The target is a HAD family hydrolase from Chloroflexota.

Target sequence: MNIYFDCDYTLITWDGKLRPKVEDTFRKLKEDGHDIYVWSGVGIRWLEVRRHNLEQYVTDCFHKPLFDYERKMQEFGIDPRPDIIVDDYLEITRFFGGIRITPYVYEKLDDRDMDKVYQFISSVSSNQRPDFTLNS

Starting minibinder: SMEEEREEVRERIERAKRILRERGIPVPDLLDLMLGVLDPANPLMKNPEEKRRSVAKHRADVARIEKSLQ

Co-folded model of the target and the binder:
């Protein structure tokens, strides 16, 4: 599957600190045969991907549409289309299909939501319907 | 002053929200999360170094959002 992760407040804090278990989750998703993309409403985040040594897992980075998703995807040259989205913003996860994750604004070293993301993606790969909201 | 810059950035974010609402576009959560980090009650705003970093970061981000609204 083509899996798109929001960057700001999904993978990193306001000051760029990495959410726990991101690398482990990306590694396992790649081992399962998925392609990983990172996108952000505030620009193309290759620098953040590189800063955290994640570039080996990430196929491409895009500017994420904030609205008019299909038109903006064409305008921004976003390809392939997302199969599943991981984002803190409910509206975009409802539009494309995906997982709404709790925002990661400040460092919280005991956060384990990335493990839950992997579990949900694995269940979708086994023919289960995606859950649009992570269970606590 | 840093407080003047913080308030300028806050006002620009609020203006972006108003523009989106006037166009009938649902306001992305990102804008409200940015406002939360810049809130005067946020403990980050009591640390001068962290306040400066946060204001500078969000000034750059809101500028990119403003450009996308043109």

The structures, and every verdict on whether a swap helps, hurts or leaves binding alone, come from computation rather than measurement.

## Two loop positions

What do P26E and N42L, both in binder loops, do to the starting design, our first reference? Together they are predicted to diminish binding. Neither position holds a steady target contact before or after, so although the binder shifts, the contacts offer no explanation.

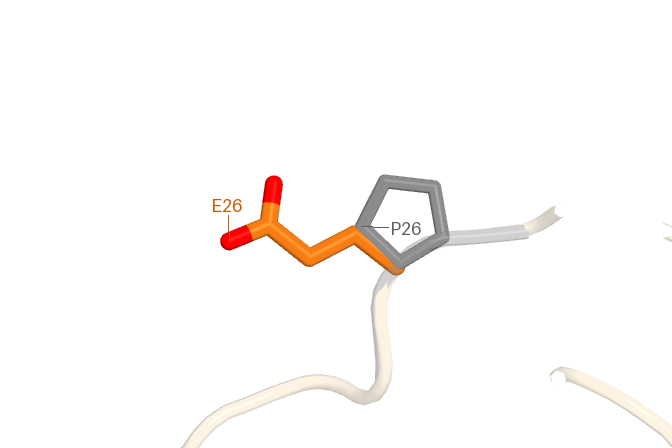
The P26E swap, with no target residue near enough to draw; close-ups show old side chains in gray, new ones in orange and target residues in blue. These views use one predicted model apiece and draw its polar contacts as dashes; the description keeps to bonds found in a majority of the models.

## Leucine at 42

And N42L alone? Predicted binding is about unchanged, so the reference stays. Leu42 grazes the target's Tyr106, and the shifted binder adds hydrogen bonds from its Pro26 backbone to target Tyr89 and from its Arg64 to the target's Val42 backbone. This suggests that P26E contributed to the previous loss.

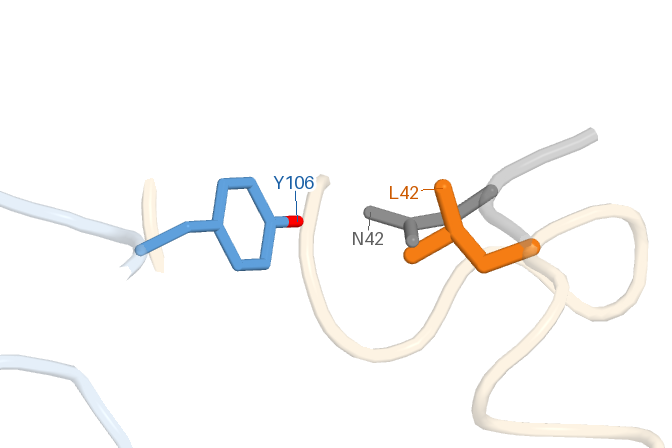
The N42L swap beside target Tyr106.

## Positions 42 and 50

What about N42F, with E50D in the binder's third helix? The modelled interaction gets weaker. Both positions were free of steady contacts; now Phe42 lies against target Tyr106 and Asp50 brushes target Trp14 as the binder shifts. These added contacts leave the loss unexplained.

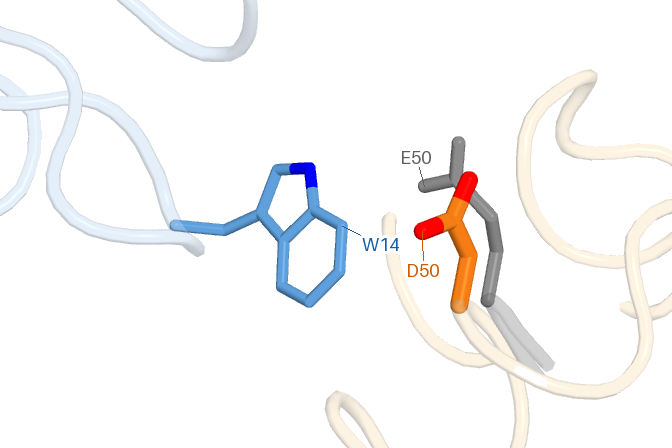
The E50D swap near target Trp14.

## Positions 28 and 54

How does the binder take P28Y in a loop and S54L in the third helix? This candidate is expected to be a far weaker binder. Neither original residue had a steady contact, and the candidate cannot be placed reliably. Either larger side chain might crowd the interface.

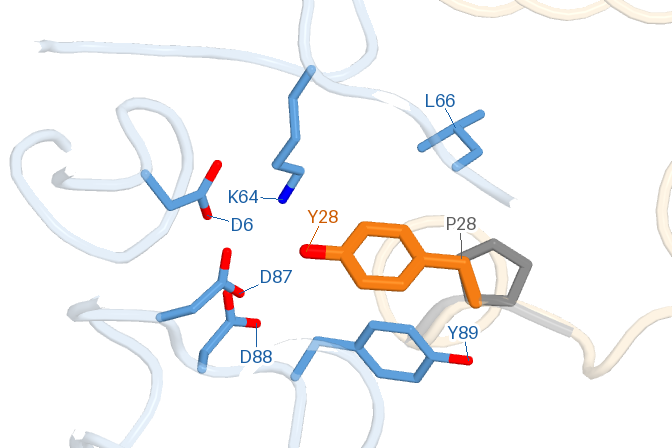
The P28Y swap, overlaid on the reference pose near target Leu66, Asp88 and Tyr89.

## Valine at 28

Does a smaller replacement, P28V, behave differently? The modelled interaction holds about steady, and the reference stays. Unlike proline, Val28 lightly touches target Tyr89. The binder shifts, its Arg23 meeting target Phe67 and its Val27 backbone hydrogen-bonding to Tyr89, with no clear net benefit.

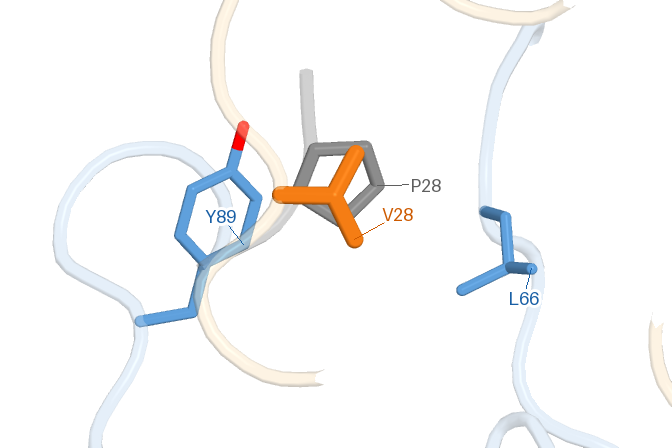
The P28V swap with target Leu66 and Tyr89.

## Glutamine at 68

What happens with S68Q, near the end of the third helix? It is predicted to boost binding, and becomes the reference. Serine had no steady contact. Gln68 hydrogen-bonds to the target's His63 and to the backbone of Lys64 and Leu66, nestles against His63, Leu66 and Phe76, and bonds through its own backbone to Lys72. Glutamine's reach, and an amide that both donates and accepts hydrogen bonds, probably suit this exposed backbone.

The binder also shifts. Its Ile65 meets target Leu66 and its Pro26 backbone bonds to target Tyr89, though its Asp61 comes near the like-charged target Asp8.

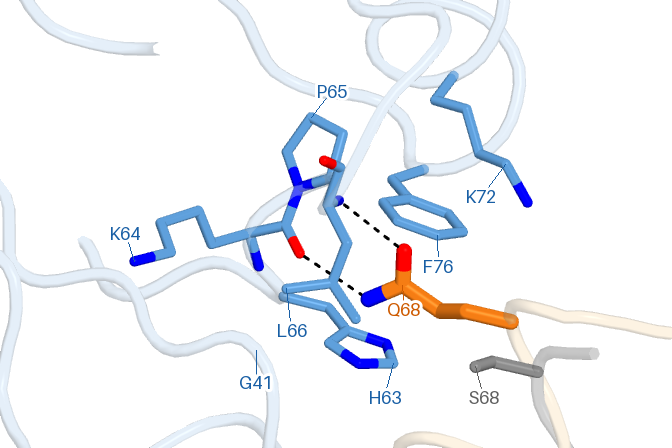
The S68Q swap among target His63, Lys64, Leu66, Lys72 and Phe76.

## Positions 44 and 68

Suppose we pair the loop swap L44H with Q68F? The modelled interaction gets much weaker. The binder sits differently: His44 leaves leucine's place at target Trp14 and Tyr106 for His63, while Phe68 moves to Trp14 and Tyr106. Phenylalanine cannot make glutamine's side-chain hydrogen bonds, a plausible cause, though either swap could be responsible.

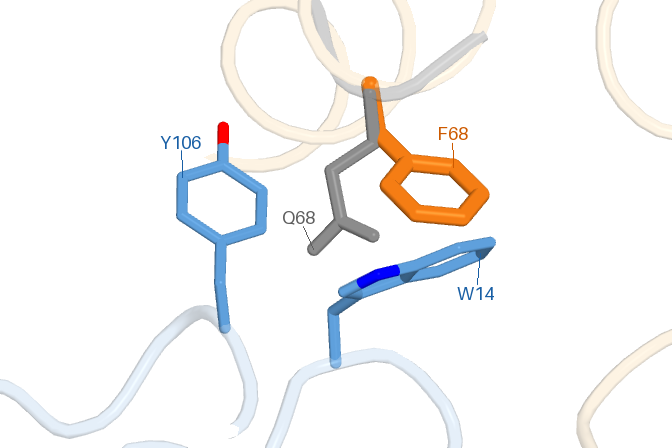
The Q68F swap by target Trp14 and Tyr106, with the old binder overlaid on the new pose.

## Positions 42 and 54

What follows from N42V and S54W? A large drop in binding is predicted. Binder Asn42 hydrogen-bonds to target Tyr106 in the current reference, whereas valine only rests against it. Trp54 touches target Trp14, as serine did, but its bulk may disturb the fit: binder Val37 loses target Tyr106, and binder His58 loses its hydrogen bond to target Tyr9.

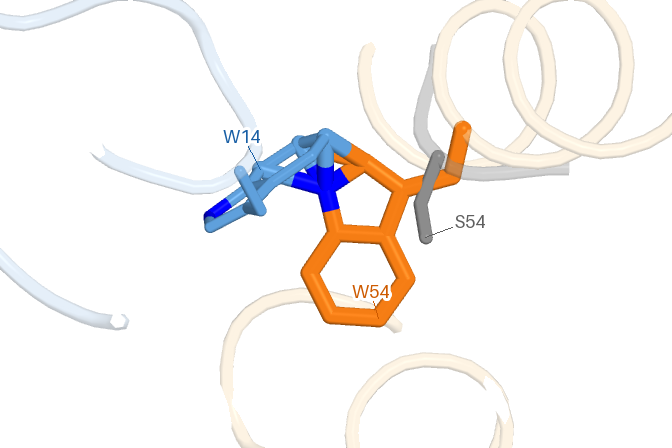
The S54W swap against target Trp14.

## Positions 37 and 68

How about V37E in the second helix, alongside Q68L? We expect a much weaker binder, and no dependable placement emerges. Val37 lay against target Trp14 and Tyr106, where a charge would probably be costly to bury, and leucine lacks the amide of Gln68. Either swap could account for the drop.

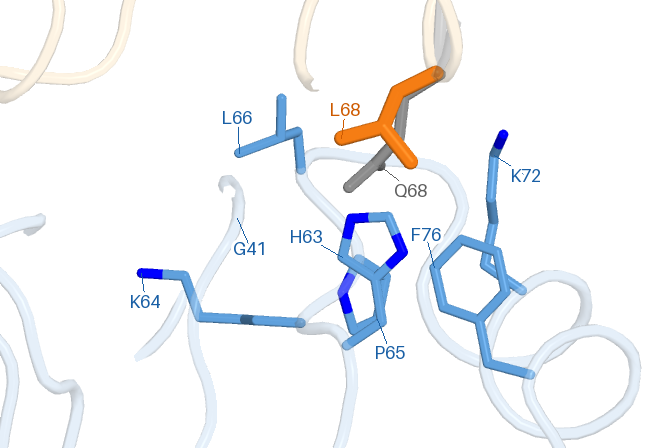
The Q68L swap, overlaid on the reference pose near target His63, Lys64, Leu66 and Phe76.

## Positions 50 and 61

Where do E50R and D61I, both in the third helix, take us? They are predicted to diminish binding. Arg50 grazes target Trp14 just as glutamate did. Ile61 keeps aspartate's contact with target Val42 and removes the like-charge pairing with Asp8. However, binder Ile65 loses that valine, and binder Lys57 approaches the positive target Arg45, which may offset the relief.

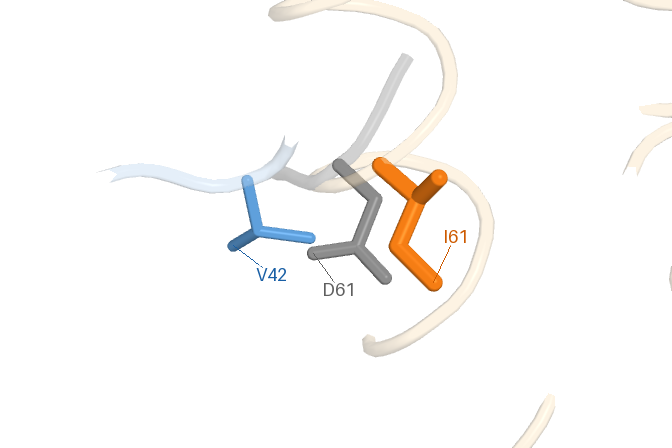
The D61I swap beside target Val42.

## Positions 34 and 57

What if M34L in the second helix accompanies K57E in the third? Modelled binding becomes far weaker, with no trustworthy pose. Met34 only brushed target Tyr9, but Lys57 formed a salt bridge with target Asp8 and lay along Trp14. Turning that attraction into repulsion is the likelier cause, although the swaps are not separated.

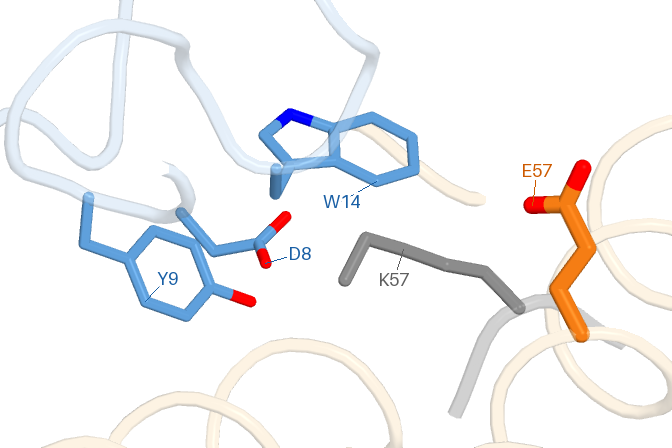
The K57E swap with target Asp8, Tyr9 and Trp14.

## Asparagine at 64

Does R64N, in the third helix, matter? Binding is predicted to stay much the same, and the reference is kept. Asparagine preserves arginine's contact with target Val42 and adds a hydrogen bond to its backbone, so a long, positive side chain seems unnecessary here.

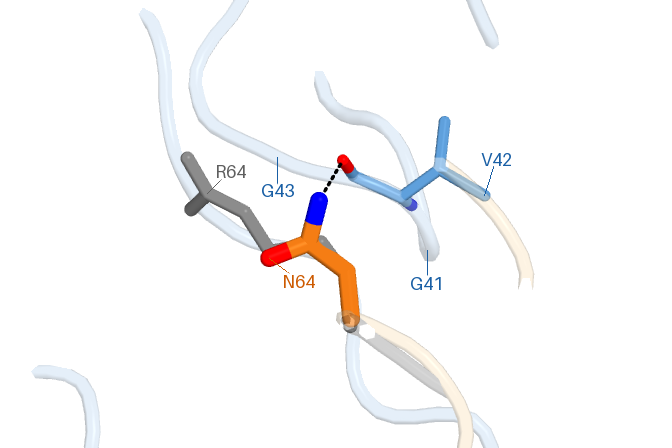
The R64N swap by target Gly41, Val42 and Gly43.

## Positions 33 and 68

What comes of L33E in the second helix with Q68H? The expected result is a far weaker binder, whose position is uncertain. Leu33 sat against the target's Tyr9, Pro103 and Val105, a largely nonpolar patch that should suit glutamate poorly. Histidine can hydrogen-bond, but its ring may not reproduce the geometry of Gln68.

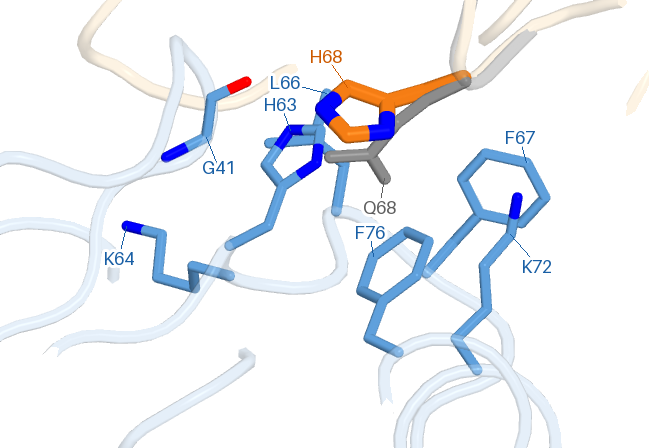
The Q68H swap, overlaid on the reference pose near target His63, Lys64, Leu66 and Phe76.

## Isoleucine and tryptophan

How do L44I and Q68W fare? The modelled interaction weakens sharply. The binder again sits differently, with Ile44 leaving target Trp14 and Tyr106 to graze His63, and Trp68 landing on Tyr106. Since leucine to isoleucine is a mild change, suspicion falls mainly on losing glutamine's hydrogen bonds.

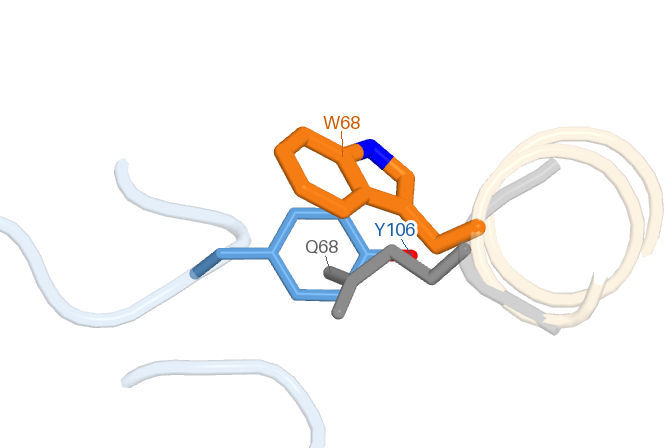
The Q68W swap at target Tyr106, with the old binder overlaid on the new pose.

## Positions 44 and 54

And L44F combined with S54A? This candidate is expected to be a stronger binder, and both swaps enter the reference. Phe44 keeps leucine's contact with target Tyr106 but gives up Trp14. Ala54 stays against Trp14, now joined by binder Met45 and Glu50. A ring beside tyrosine and a small, helix-friendly alanine beside tryptophan may fit more snugly, though neither is tested alone.

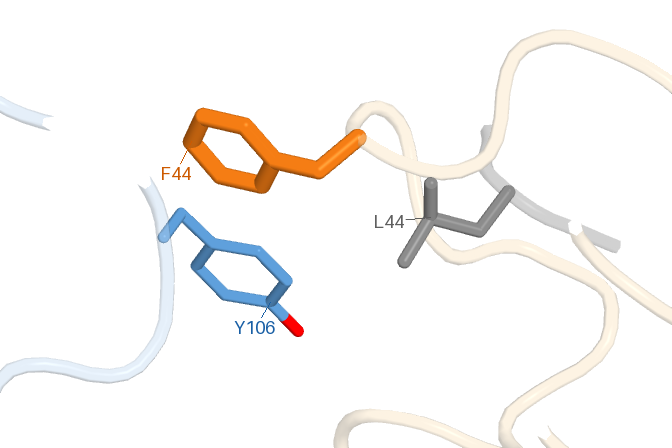
The L44F swap beside target Tyr106, with the old binder overlaid on the new pose.

## Positions 29 and 61

What do we get from D29P in the second helix and D61Q in the third? The modelled interaction gets stronger, and both swaps are carried forward. Asp29 sat near the like-charged target Asp88; proline instead rests against Asp88 and Tyr89. Gln61 keeps the contact with target Val42 and hydrogen-bonds to Asp8, which the side chain of the earlier Ile61 could not do. Binder Lys57 gains a hydrogen bond to the target's Trp14 backbone, while binder Leu69 loses target Phe67. Removing negative charge near target aspartates plausibly helps, but the credit cannot be divided.

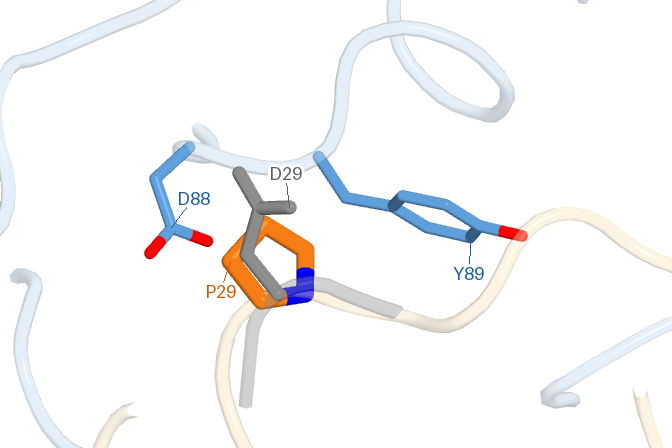
The D29P swap with target Asp88 and Tyr89.

## What the target wants

The best design carries D29P, L44F, S54A, D61Q and S68Q. It is predicted to bind far more strongly than the start, with a confidently modelled interface.

Final sequence: SMEEEREEVRERIERAKRILRERGIPVPPLLDLMLGVLDPANPFMKNPEEKRRAVAKHRAQVARIEKQLQ

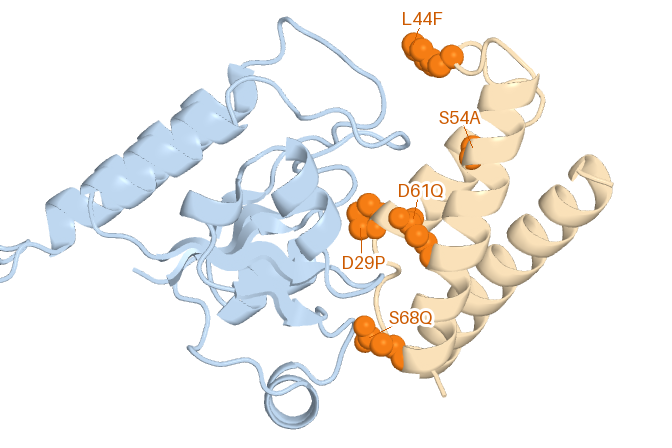
The whole final complex, with the target pale blue, the binder pale orange and side chains that differ from the start as orange spheres.

The predictions favor glutamine at binder position 68, bonding to the target's His63 and nearby backbone; this is the one gain traced to a single swap. Around target Asp8, they favor positive Lys57 and neutral, polar Gln61, and beside target Asp88 and Tyr89, uncharged Pro29.

They also favor nonpolar cover for the target's hydrophobic surface: Leu33 against Tyr9, Pro103 and Val105, Val37 against Trp14 and Tyr106, Phe44 against Tyr106, and a small Ala54 against Trp14. Binder Asn42 and His58 supply hydrogen bonds to target Tyr106 and Tyr9, while position 64 accepts arginine or asparagine.

The predictions argue against negative charge at binder positions 33, 37 and 57, bulk at 54, and replacing Gln68 with leucine or a ring, though each of these warnings rests on paired swaps.